# Mutations in a minibinder against an archaeal molybdopterin synthase sulfur carrier subunit

Target, the molybdopterin synthase sulfur carrier subunit of Candidatus Bathyarchaeota archaeon: MPKVKVRLYTILREAAGTREVEVEASTVSEALTRLLERFGSHLKGKLLDEETGRLRPFYNILVNGRRISYPREAQLALKQGDILDIFPPVGGG

Starting binder, 86 residues: DEEKELRREMANYFLSSMFEIMLRHKVAGKIVQSLGEKAQDVFDENPDKELTLEEVFELLMEKADDPEEKEVIKAIREEIEKRLAQ

The target site combines strand residues (R7, L8, Y9, N60, L62, I83, D85, F87), helical R13 and E14, and loop residues (T10, R19, N64 to R67, V90). On the binder's first helix, F19 rests against target Y9, L62 and F87, and L23 against L62 and R67. On its second helix, E37, D41 and D44 form salt bridges with target arginines.

All structures and binding outcomes here come from prediction, not measurement. Each design is compared with its parent, the best design up to that point.

## Design 1: E20D and Q33N

Changing E to D at position 20 and Q to N at position 33 is expected to reduce affinity. Both binder side chains keep their chemistry but become shorter. D20 sits more firmly against target V90. N33 keeps the backbone hydrogen bond to target R7 and adds bonds to the backbone of N64 and G65, but loses packing with G65 and I83. The added hydrogen bonds do not yield a better design, and the parent stays.

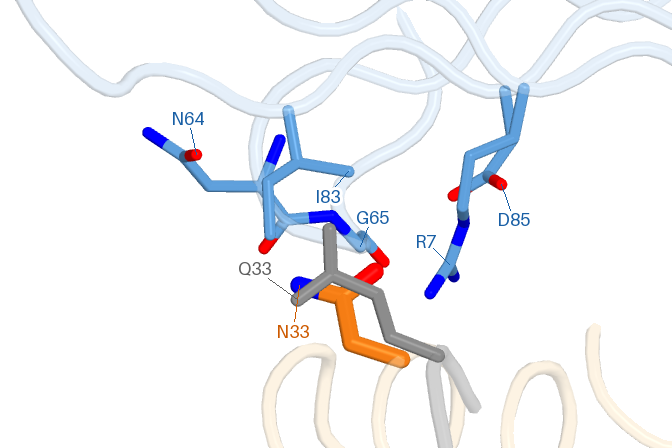
Q33N beside target R7, N64, G65 and I83, with the old side chain gray, the new one orange and target residues blue. Dashes in these pictures mark polar contacts in a single prediction; the text counts only contacts that most of the models share.

## Design 2: E20K and Q33E

With E to K at position 20 and Q to E at position 33, predicted affinity decreases sharply. The complex cannot be modelled reliably, so the new contacts are unknown. One mutation reverses a charge near target V90, and the other puts an acid near target D85. Repulsion from D85 is plausible but untested.

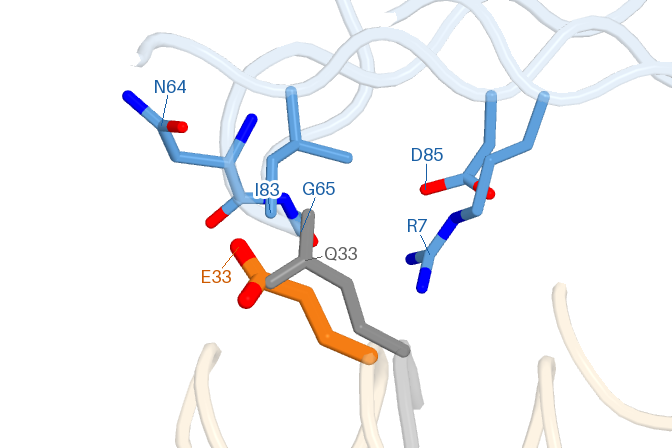
Q33E with target R7, N64, G65, I83 and D85.

## Design 3: Q33S and E37Y

Q to S at position 33 and E to Y at position 37 leave predicted affinity about the same. Binder S33 trades the glutamine's packing for hydrogen bonds to target R7 and D85. Y37 gives up the salt bridge to R7, lies against target R7 and R19, and hydrogen bonds to R19 and E20. Gains and losses may cancel, and neither mutation is kept.

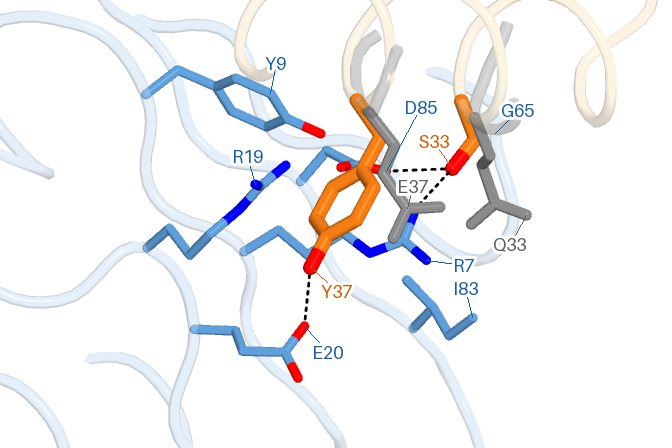
Q33S and E37Y with target R7, R19, E20 and D85.

## Design 4: G36S

The modelled interface deteriorates with G to S at position 36. The parent's glycine, on helix 2, only grazes target Y9, and the serine variant has no dependable placement. Glycine may let the helix approach the tyrosine more closely than a side chain allows.

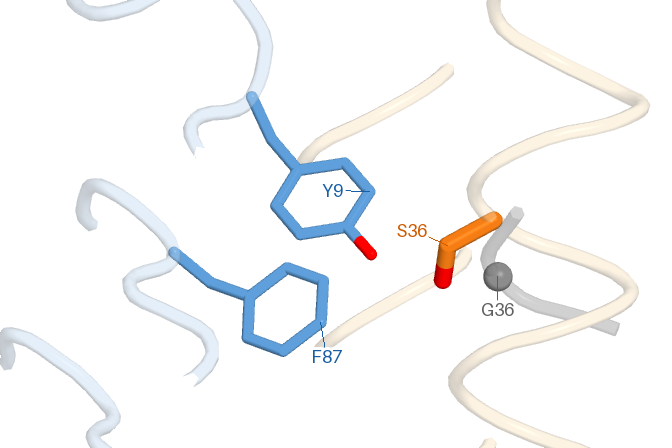
G36S with target Y9 and F87.

## Design 5: Q33Y

Q to Y at position 33 is expected to reduce affinity. The binder's glutamine fits against target N64, G65 and I83, whereas the tyrosine variant's position on the target is uncertain. A rigid aromatic ring may be too bulky for this space.

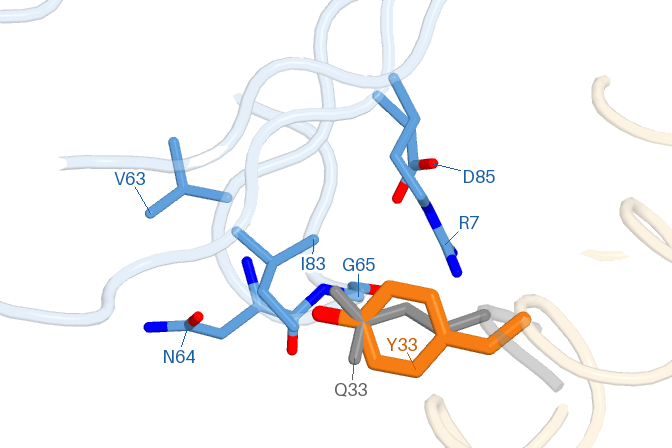
Q33Y with target R7, N64, G65 and I83.

## Design 6: L15I and G29P

Predicted affinity increases greatly with L to I at position 15 and G to P at position 29. On helix 1, the leucine only brushes target T10, while the isoleucine packs against both Y9 and T10. On helix 2, proline turns a faint contact with the target's N64–G65 loop into packing against G65, although binder Q33 loses contact with I83.

Both mutations add nonpolar contact, and proline may also stiffen the backbone. Their separate shares are unknown. This design becomes the parent.

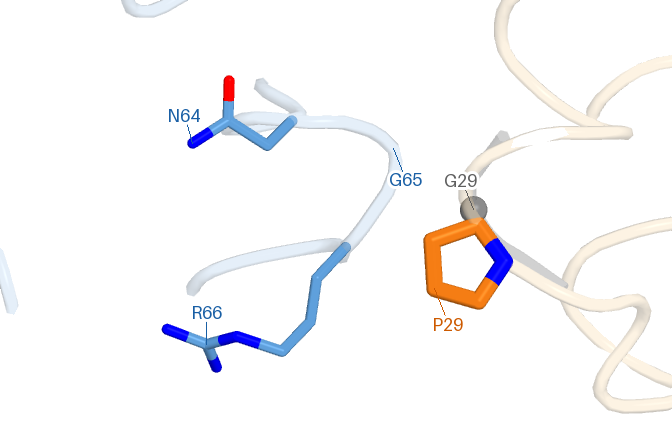
G29P beside target N64, G65 and R66.

## Design 7: L23F, Q33E and G36A

Combining L to F at position 23, Q to E at position 33 and G to A at position 36 makes the modelled interface deteriorate greatly. The binder adopts a different pose. F23 leaves target L62 and R67 for N64, G65 and I83, where Q33 used to lie. E33 forms a salt bridge with target R19, and A36 presses against Y9. These contacts look reasonable individually, but they replace the parent's arrangement rather than adding to it.

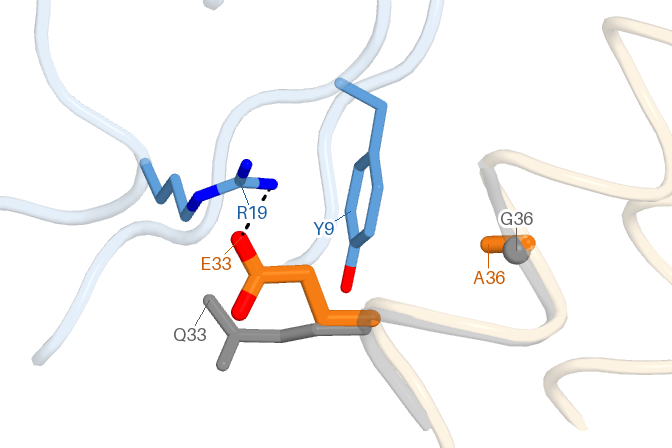
Q33E and G36A with target Y9 and R19, the parent overlaid on the new pose.

## Design 8: Q33S

On its own, Q to S at position 33 is expected to enhance affinity. The serine gives up packing with target N64 and G65, keeps the backbone hydrogen bond to R7, and adds a side-chain bond to that arginine. Elsewhere, binder N12 gains a hydrogen bond to target E14, and binder E37 settles against R7.

A small hydroxyl side chain appears to suit this spot. Design 3 shows no net gain with the same serine, but it has a different parent and a second mutation. S33 is carried forward.

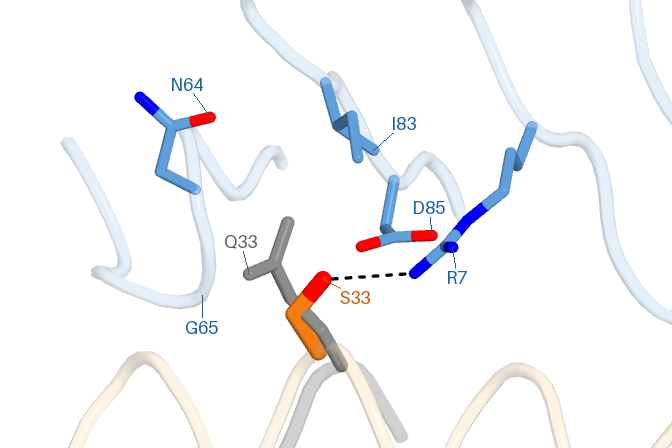
Q33S with target R7, N64, G65 and D85.

## Design 9: Y13F

Predicted affinity is essentially unchanged by Y to F at position 13. Neither residue on helix 1 makes a lasting contact with the target, so the lost hydroxyl probably has no interface role. The parent keeps its tyrosine.

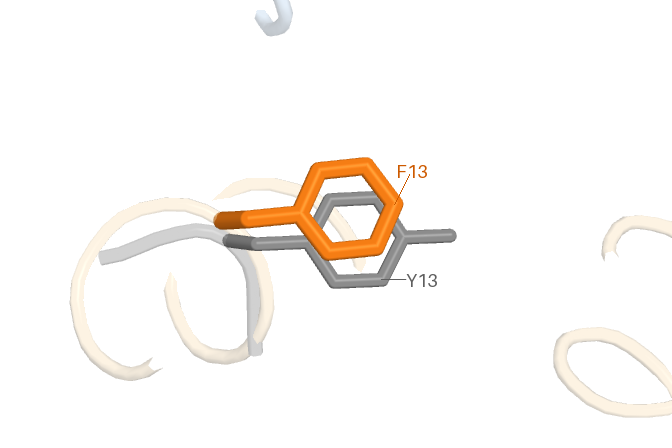
Y13F, with no target residue near enough to be drawn.

## Design 10: G36S and P67D

G to S at position 36 together with P to D at position 67 is expected to reduce affinity greatly. No reliable complex emerges. Binder P67 lies on helix 4 and has no regular contact with the target, so any effect there is probably indirect. Serine near target Y9 is already unfavorable in design 4, which makes it a likely contributor.

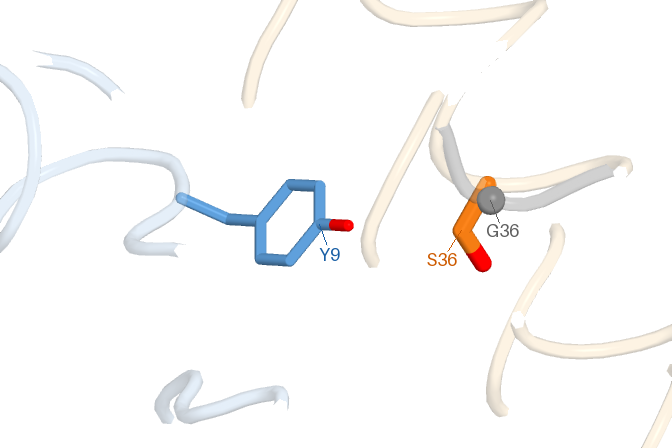
G36S near target Y9, the variant overlaid on the parent's pose.

## Design 11: S17Y and L23W

The modelled interface deteriorates severely with S to Y at position 17 and L to W at position 23. In the parent, S17 just reaches target V90, and L23 fits against L62 and R67. With both aromatic residues, the binder's placement becomes uncertain. Crowding at position 23 would agree with the shifted pose of design 7, although neither design tests that position alone.

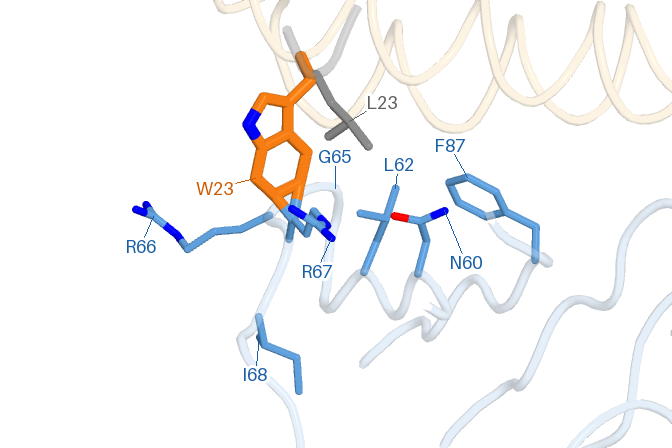
L23W among target N60, L62, R67 and F87.

## Design 12: E9R, S17N and E37K

With E to R at position 9, S to N at position 17 and E to K at position 37, predicted affinity increases greatly. Binder position 9 still has no consistent target contact, and N17 skims target V90 as the serine did. K37 loses the packing and salt bridge with target R7 but keeps the backbone hydrogen bond to R19. It removes a like-charge pairing with target E20 and creates one with R19.

These local changes do not explain the gain, which may come from a small adjustment across the interface. Binder L23 now reaches target F87, and binder Q40 hydrogen bonds to R13 and the backbone of L8, while binder S16 loses packing with V90. All three mutations enter the parent, with none individually credited.

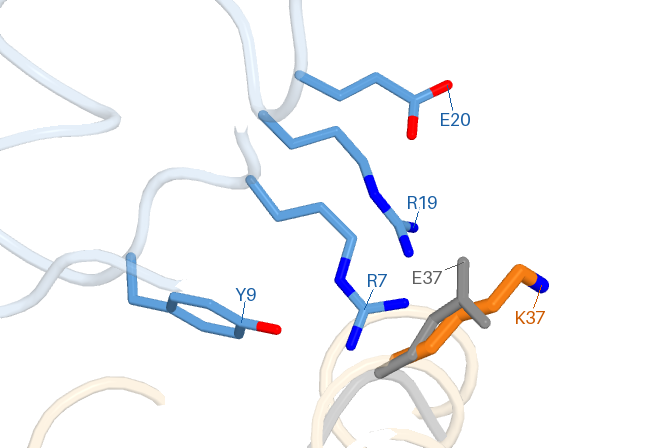
E37K with target R7, R19 and E20.

## Design 13: N12V, P29T and G36N

N to V at position 12, P to T at position 29 and G to N at position 36 are together expected to reduce affinity greatly. The resulting model is too uncertain to show contacts. Valine cannot make N12's side-chain hydrogen bond to target E14, threonine replaces the ring lying against target G65 and R66, and asparagine adds bulk near Y9. Any of these could contribute.

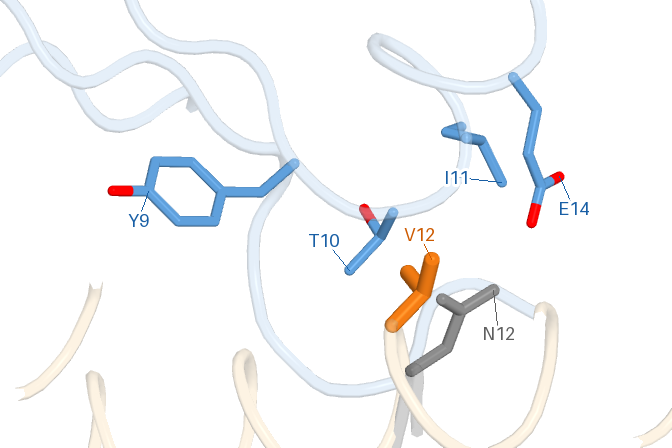
N12V with target T10 and E14, the variant overlaid on the parent's pose.

## Design 14: I15N

Predicted affinity decreases steeply with I to N at position 15 alone. The binder's isoleucine lies against target Y9, and the asparagine variant finds no well-defined placement. An amide of similar size evidently cannot substitute, which suggests that this position needs a nonpolar surface.

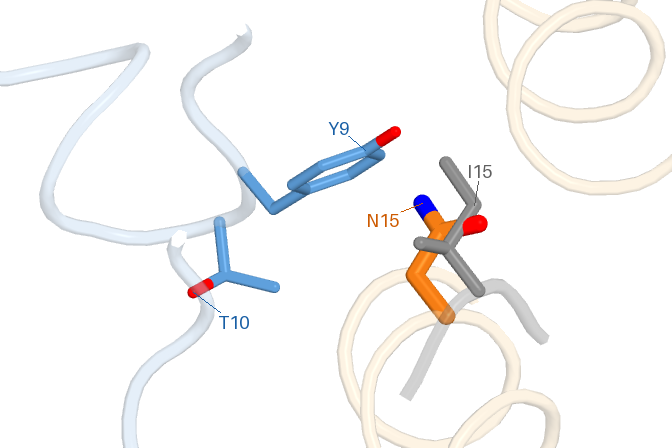
I15N beside target Y9 and T10.

## Design 15: F19Q, V32S and D44Y

After F to Q at position 19, V to S at position 32 and D to Y at position 44, the modelled interface deteriorates greatly. The variant cannot be placed with confidence. It lacks the ring that covers target Y9, L62 and F87, the valine against G65, and the acid that pairs with R13 and R19. Hydrophobic and charged contacts are removed together, so their importance cannot be ranked.

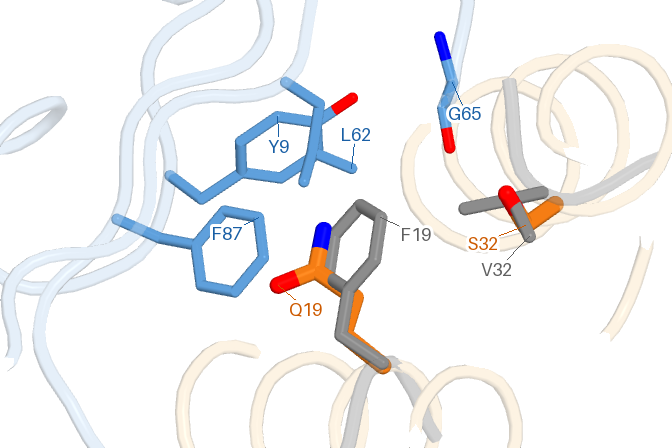
F19Q and V32S with target Y9, L62, G65 and F87, the variant overlaid on the parent's pose.

## Design 16: N12H, F19K and E20I

N to H at position 12, F to K at position 19 and E to I at position 20 cause a large decrease in predicted affinity. No trustworthy pose results. In the parent, N12 contacts target T10 and E14, and binder E20 rests against target V90. The likeliest problem is lysine, which brings a charge to the hydrophobic patch of target Y9, L62 and F87, though it is not tested alone.

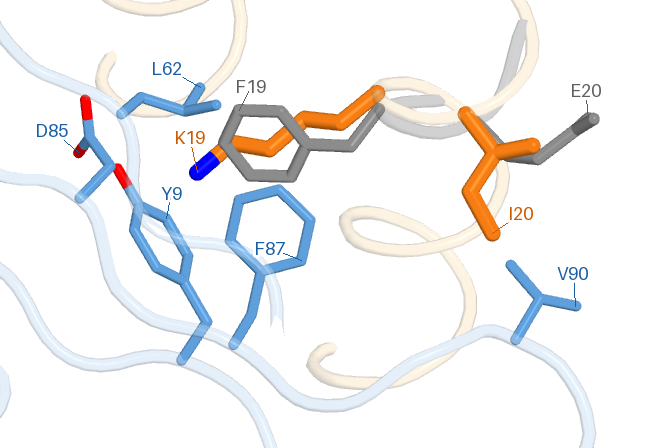
F19K and E20I with target Y9, L62, F87 and V90, the variant overlaid on the parent's pose.

## The best design

Design 12 is best overall, with a confidently modelled interface and much higher predicted affinity than the start. It carries E9R, L15I, S17N, G29P, Q33S and E37K.

Final sequence: DEEKELRRRMANYFISNMFEIMLRHKVAPKIVSSLGKKAQDVFDENPDKELTLEEVFELLMEKADDPEEKEVIKAIREEIEKRLAQ

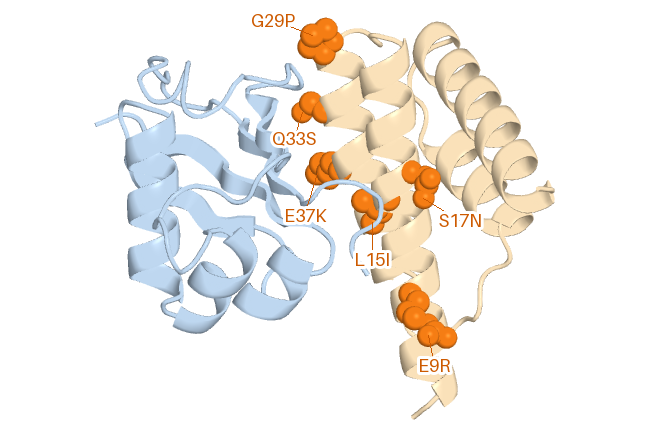
The final complex, with the target pale blue, the binder pale orange and side chains that differ from the start as orange spheres.

## What the target wants from a binder

The predictions favor nonpolar side chains over the target's Y9, L62 and F87 patch: isoleucine at binder position 15, phenylalanine at 19 and leucine at 23. The evidence is most direct at 15. Designs with polar residues at 15 or 19, or aromatic rings at 23, all fare much worse.

Along helix 2, the models favor compact residues: proline at 29 and valine at 32 against the target's G65 loop, serine at 33 bonding to R7, and glycine at 36 beside Y9. Tyrosine or glutamate at 33, and any tested side chain at 36, appear only in poorer designs.

Polar contacts complete the modelled interface. Binder R8 and N12 engage target E14, binder Q40 bonds to L8 and R13, and the acids at 41 and 44 pair with R19, with 44 also reaching R13. The salt bridge from position 37 to target R7 appears dispensable. The predictions favor preserving the hydrophobic contacts and close helix approach over adding bulk or extra salt bridges.